# Edits to a minibinder against maltose O-acetyltransferase

Target, maltose O-acetyltransferase: MIQPPFFCDYGYNIHAGPGVFMNFNCVILDVCPVYIGAGTMFGPAVQVLTATHPIDAAERARGPEYAKPIRIGRDCWIGGAAIIQPGVTIGDRCIVGAGAVVTKDVPDDTIVVGNPARPLVK

Starting binder, a 69-residue minibinder: GIEVKKEGDRLEIKVSREELEKSLEEVHKRVREIMKEEGFDIEKNRLYLNPDIDEEGDLWVYLEKLPSN

Backbone model:
Amino acid sequence: MIQPPFFCDYGYNIHAGPGVFMNFNCVILDVCPVYIGAGTMFGPAVQVLTATHPIDAAERARGPEYAKPIRIGRDCWIGGAAIIQPGVTIGDRCIVGAGAVVTKDVPDDTIVVGNPARPLVK
Amino acid sequence: GIEVKKEGDRLEIKVSREELEKSLEEVHKRVREIMKEEGFDIEKNRLYLNPDIDEEGDLWVYLEKLPSN
């Protein structure tokens, strides 16, 4: 279930399991695959960003975009305005606090908060 | 514990850090059950839904029924 508005690059690179819910204003840049496990729920304005550009101006001028797949497990809650960076794997049953910026993999059964996101409960 | 407060089109579910530490799977299941029981059905309503973790580590799930577009 996706509540509009919703934005994505292609749509066909988004692989969502049954019962996935996305609140309004979510953005998924599916330049390469994005996997979202069954039952995962997004708050509003969550951004799943597989793509970035090099910081180095010379490398950026050469054209190609970097893209790394993102995997989010089943039964996760992704808080509103959270940002999932390229190449991140979030395990099953995780909670990402609202406004968190997830820059590194998150193991199963983990709560992360903040920017950069850090585990709250181990 | 889990605490539920409903005011009209708004629903607030608080899950203590203690409950989160016991089983996130049960928390996910129970919160979804509460949403259904209180009439906040994601298939039938346009919902604002936002889970947030506070400074104490408690989970707050805020829901509000919104007008159709």

All structures and binding effects here are model predictions, and experiments might show otherwise.

## The second helix

The first mutant is L24M+H28P, both in the binder's second helix. Leu24 rests against target Arg93, Asp109 and Ile111, while His28 lies against target Asp75, Trp77 and Arg93 and hydrogen-bonds to Trp77 and the Asp75 backbone. The predicted effect is neutral, so the starting design remains the incumbent. Met24 trades Arg93 for Ile95, and Pro28 keeps only a nonpolar contact with Trp77. New hydrogen bonds from binder Leu47 and Asp52 may offset the loss.

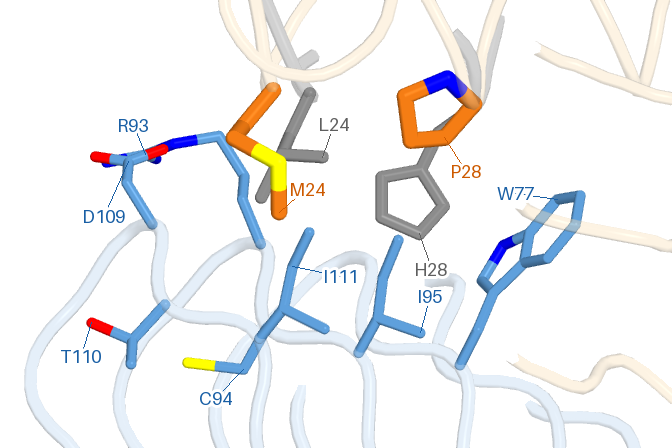
L24M+H28P beside target Trp77, Arg93, Ile95 and Ile111, with old side chains gray, new ones orange and target residues blue. Throughout, dashed lines are the polar contacts of just the one model drawn; the text goes by what most predictions agree on, which may be fewer bonds.

V27Y+R32H changes two residues at the margin of the same helix: Val27 grazes target Trp77, and Arg32 grazes target Gly39 and Met41. The predicted effect is negative. The mutant has no reliable placement on the target, so contacts cannot explain the result, though tyrosine may be too bulky here.

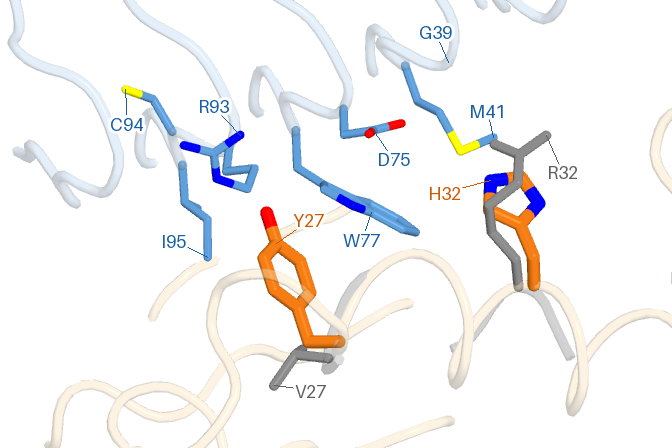
V27Y+R32H near target Gly39, Met41 and Trp77.

H28A+Y48I removes the hydrogen-bonding histidine along with Tyr48, a third-strand residue lying against target Phe24 and Pro44. This pair has a negative predicted effect and leaves the binding mode uncertain. Since proline at 28 was tolerated alongside L24M, the loss of the tyrosine ring is a plausible cause.

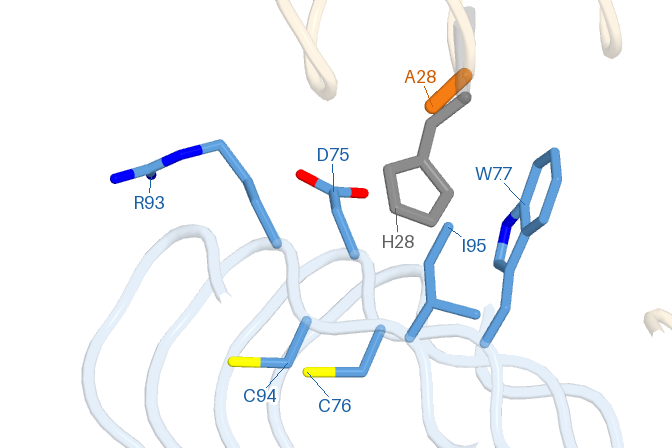
H28A near target Asp75, Trp77 and Arg93.

## The strands and the adjoining loop

In N45T+L49R+L59A, loop residue Asn45 has no lasting contact. Leu49, in the third strand, touches target Phe21 and forms a backbone hydrogen bond with target Asn23, and Leu59, in the fourth, meets target Trp77 and Ile95. The predicted effect is strongly negative, with no dependable complex. Putting a charge into one hydrophobic contact while shortening another side chain probably undermines both.

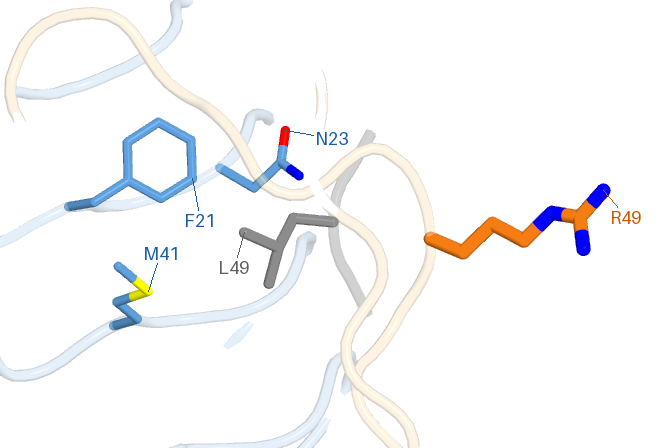
L49R near target Phe21, Asn23 and Met41.

E25K+L49N+L59K replaces the same two leucines and reverses the charge of Glu25, which sits against target Arg93. Again the predicted effect is strongly negative, and the binder's position is unresolved. Polar groups likely suit the greasy surface poorly, and Lys25 may repel the arginine.

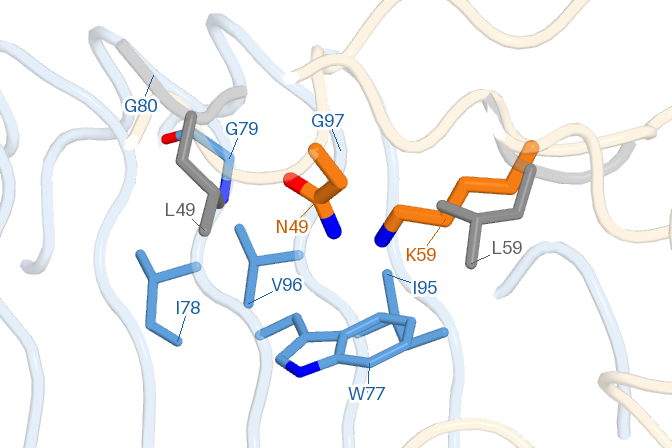
L49N+L59K, overlaid on the incumbent's pose, near target Trp77 and Ile95.

R46G+L49I+N50I alters Leu49 and two neighbors. Loop residue Arg46 brushes target Gln3, Pro4 and Phe24, and Asn50 touches target Pro44 while hydrogen-bonding to the target's Gly80 backbone. A large negative predicted effect follows, without a trustworthy structure. Isoleucine at 50 has no side-chain group to make that bond, and its branching may fit poorly at 49, but neither edit is tested alone.

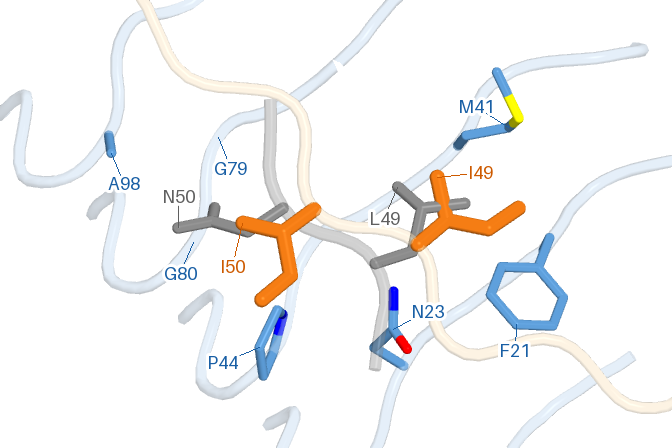
L49I+N50I near target Phe21, Asn23, Pro44 and Gly80.

E21W+N50H+D52A combines another substitution of Asn50 with edits at first-helix Glu21, which skims target Val121, and third-strand Asp52, which contacts target Ala98. The predicted effect is negative, and no clear binding mode emerges. Histidine may be too large for the space beside target Gly80.

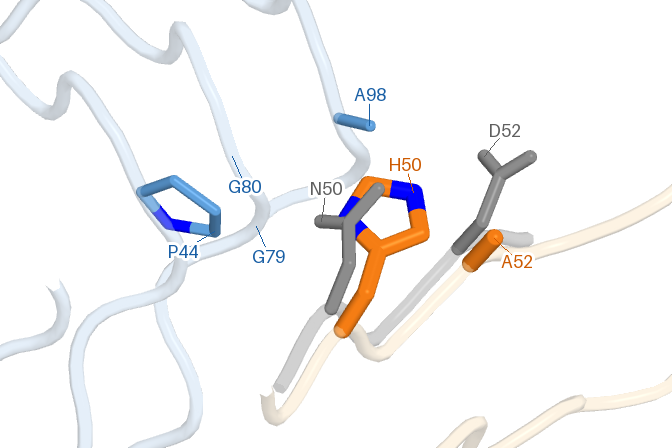
N50H+D52A near target Pro44, Gly80 and Ala98.

I42S+R46S stays within the loop, where Ile42 leans on target Phe21 and Arg46 makes only glancing contacts. Here the predicted effect is negative and the placement doubtful. A small, polar serine at 42 probably leaves the phenylalanine ring less well covered.

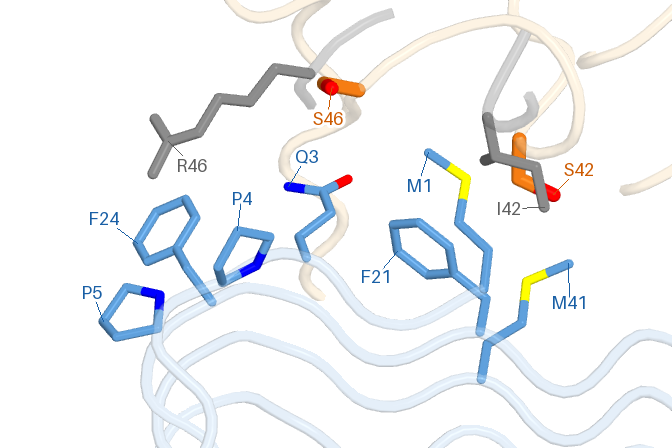
I42S+R46S near target Gln3, Phe21 and Phe24.

E21R+I42M+Y48N changes the peripheral Glu21, the Ile42 next to target Phe21, and the Tyr48 against target Phe24 and Pro44. The combination has a negative predicted effect, and the complex cannot be modelled with confidence. Methionine keeps position 42 hydrophobic, so the lost ring at 48 is the likelier cause.

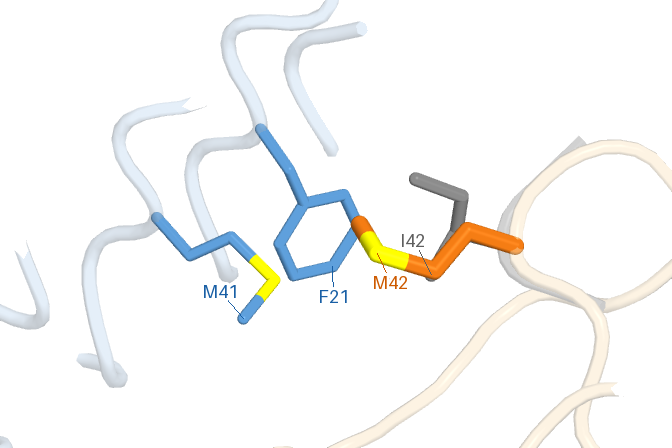
I42M, overlaid on the incumbent's pose, near target Phe21 and Met41.

L24E+I42S+L47E replaces three hydrophobic residues: Leu24 beside target Arg93, Asp109 and Ile111, Ile42 on target Phe21, and third-strand Leu47, whose backbone bonds to target Gln3. The predicted effect is strongly negative, with no credible pose. Beyond the lost nonpolar surface, Glu24 may be repelled by Asp109.

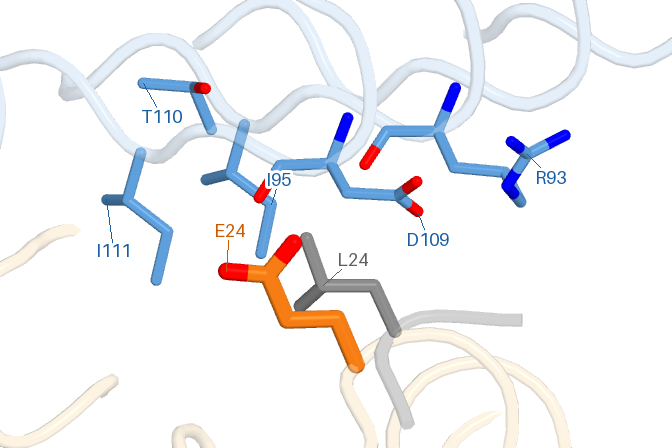
L24E near target Arg93, Asp109 and Ile111.

## Around target Trp77 and Phe21

H28M+P51V edits two residues that touch target Trp77. His28 also meets target Asp75 and Arg93, and third-strand Pro51 meets target Gly79. The predicted effect is positive, and this mutant becomes the incumbent. Met28 gives up the histidine's hydrogen bonds but spans Trp77, Arg93 and Ile95, while Val51 stays on Trp77. Binder Ile42 now reaches target Met41, and Asp52 bonds to the target's Ala98 backbone. Better nonpolar coverage and a residue more suited to a strand than proline may both contribute.

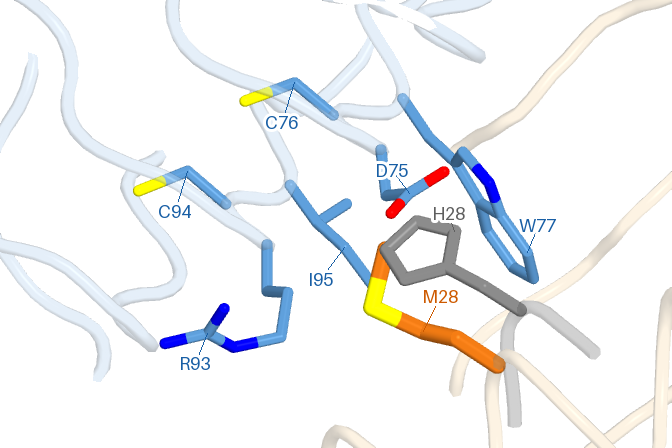
H28M near target Asp75, Trp77, Arg93 and Ile95.

E25Y+V51I enlarges Glu25, against target Arg93, and Val51, against target Trp77. The predicted effect is negligible, and the incumbent stands. Both replacements keep the same partners, and binder Arg17 picks up target Lys122. The extra bulk apparently finds little more to grip.

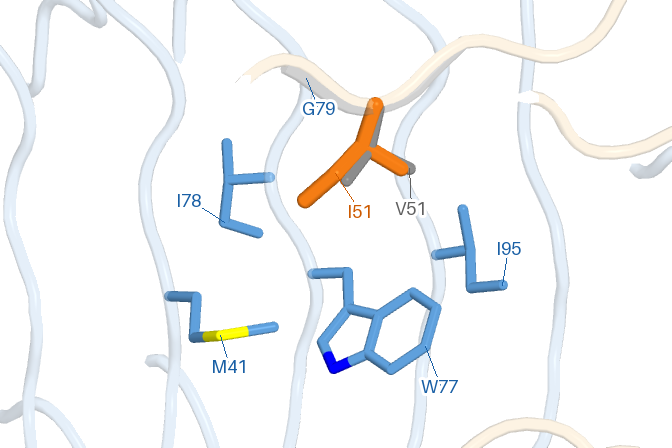
V51I near target Met41, Trp77 and Ile95.

R46G+L47R+L49F spans the junction of loop and third strand. Arg46 brushes target Gln3 and Pro4, the Leu47 backbone bonds to Gln3, and Leu49 touches target Phe21 and Met41 and bonds to Asn23. With a positive predicted effect, all three edits pass into the new incumbent. Phe49 keeps the leucine's contacts and adds target Phe42 and Trp77, while Gly46 takes over the Gln3 bond and Arg47 makes only light contact. Binder Glu43 gains a bond to the target's Gly19 backbone and Val51 reaches target Ile95, although Arg32 loses Met41 and Ile53 loses Ile95. The ring probably fills this aromatic patch better. R46G also appeared in a strongly negative mutant, so its value may depend on its neighbors.

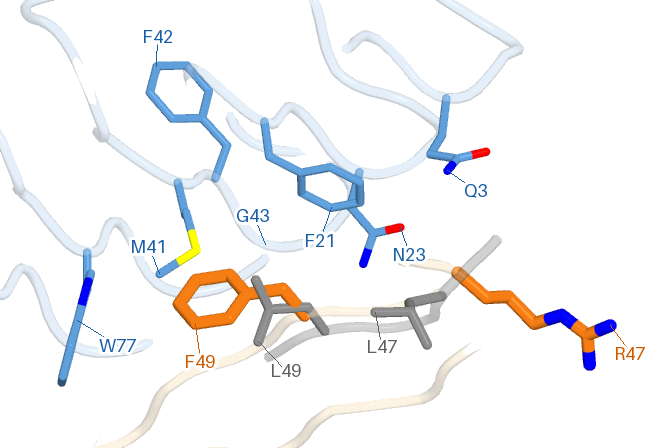
L47R+L49F near target Gln3, Phe21, Met41, Phe42 and Trp77.

M28E+G46L+F49M changes Met28 on target Trp77, Arg93 and Ile95, Gly46 at target Gln3, and Phe49 in the aromatic patch. The predicted effect is negative. Leu46 keeps the backbone bond and adds target Phe21, but Glu28 loses Ile95 and Met49 loses Trp77. Binder Val51 and Val61 also slip off Ile95 and Trp77, respectively. Thinner coverage of these two target residues is the likely cost.

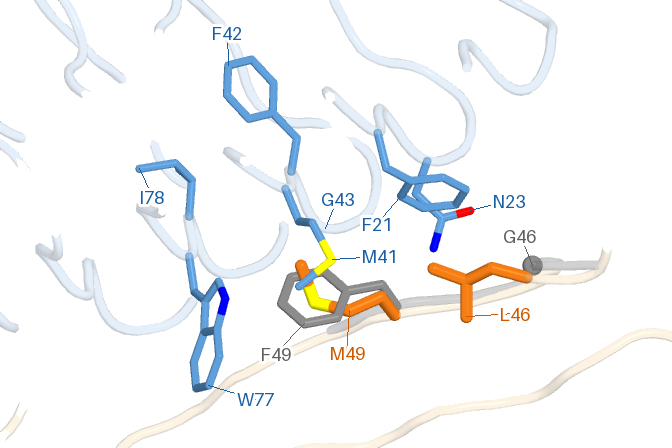
G46L+F49M near target Phe21, Met41, Phe42 and Trp77.

E21A+F49W+V51A enlarges Phe49, which spans target Phe21, Met41, Phe42 and Trp77. It also trims Glu21, now against target Lys122, and Val51, against target Trp77 and Ile95. For this set the predicted effect is negative. Trp49 gains target Gly43 but leaves Phe21, Ala51 no longer reaches Ile95, and Ala21 only skims Lys122. Binder Arg47 gains a backbone bond to target Gln3, while Glu43 loses target Gly19. The larger ring may shift the binder, and the alanines probably leave gaps.

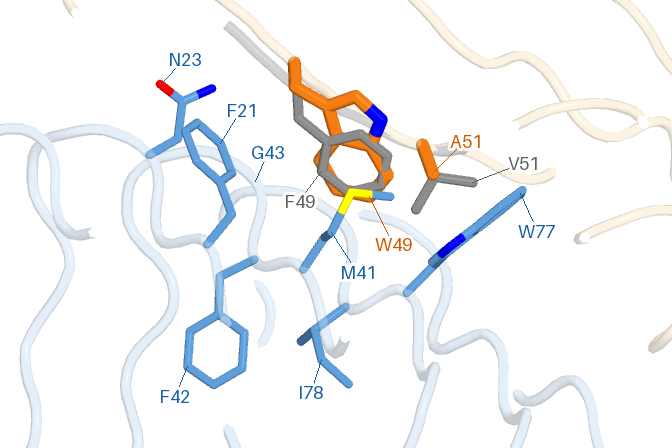
F49W+V51A near target Phe21, Phe42, Gly43 and Trp77.

## Beside target Pro44 and Ile95

I42M+N50D makes conservative changes at Ile42, on target Phe21 and Met41, and Asn50, which touches target Pro44 and bonds to the Gly80 backbone. The predicted effect is positive, making this the incumbent. Both new residues keep the same partners. Binder Tyr48 shifts from target Pro44 to Asn23, and Glu25 leaves target Arg93. These contacts do not explain the gain.

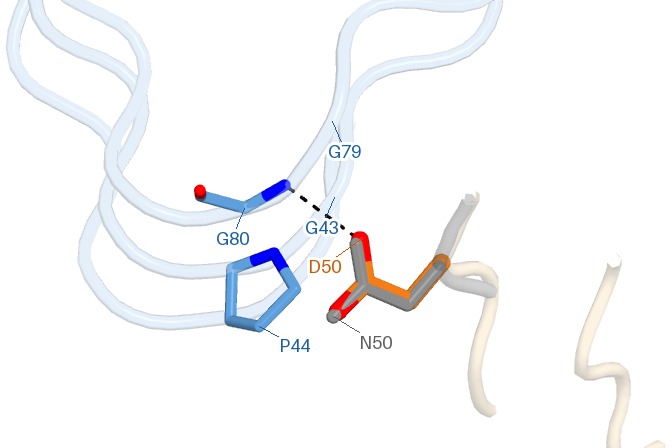
N50D near target Pro44, Gly79 and Gly80.

Y48F+L59K removes the hydroxyl from Tyr48, which lies against target Asn23 and Phe24, and places a charge at Leu59, which touches target Ile95. The predicted effect is strongly negative, and no reliable complex forms in the model. Lys59 is the likelier cause, since every mutant replacing Leu59 fares very poorly, though each carries other edits too.

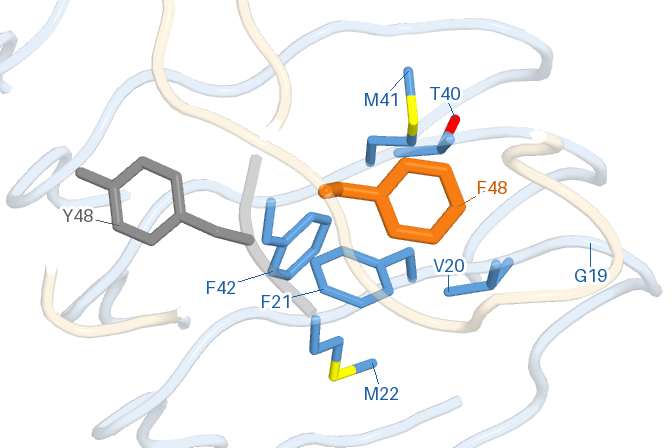
Y48F, overlaid on the incumbent's pose, near target Phe21 and Met41.

## What the target favors

The best design carries H28M+I42M+R46G+L47R+L49F+N50D+P51V. Its predicted effect relative to the start is strongly positive, and its interface is modelled with confidence.

Best design: GIEVKKEGDRLEIKVSREELEKSLEEVMKRVREIMKEEGFDMEKNGRYFDVDIDEEGDLWVYLEKLPSN

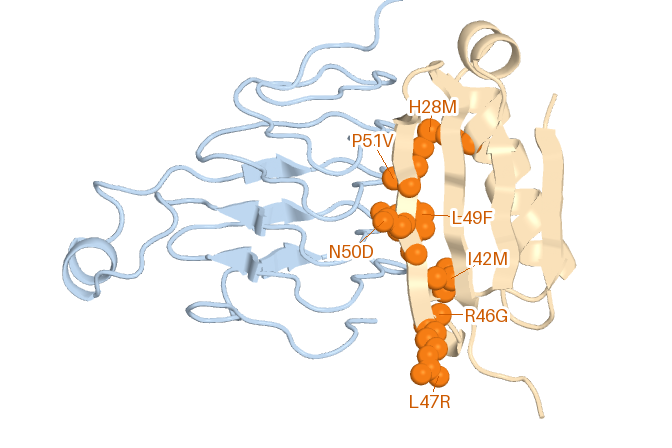
The whole final complex, with the target pale blue, the binder pale orange and side chains that differ from the start as orange spheres.

Every mutant combines edits, so preferences at single positions are inferences. The predictions favor continuous hydrophobic coverage of target Phe21, Met41, Trp77, Ile95 and Ile111. On the binder, that means phenylalanine at 49, methionine at 28, valine or isoleucine at 51, leucine or methionine at 24, methionine or isoleucine at 42, and leucine at 59. Binder Val31, Val61, Leu20 and Ile53 complete this surface but are never varied.

Around it, the predictions favor tyrosine at binder position 48, against target Phe24, and a compact polar residue at 50, aspartate or asparagine, bonded to target Gly80. Backbone hydrogen bonds from binder Gly46 and Phe49 to target Gln3 and Asn23 appear to hold the strand in place.

The predictions disfavor charged or polar side chains at binder positions 24, 42, 49 and 59, glutamate at 28, and bulkier residues at 50. They also argue against shrinking the side chains at 51 and 59, and against replacing Phe49 with either methionine or tryptophan.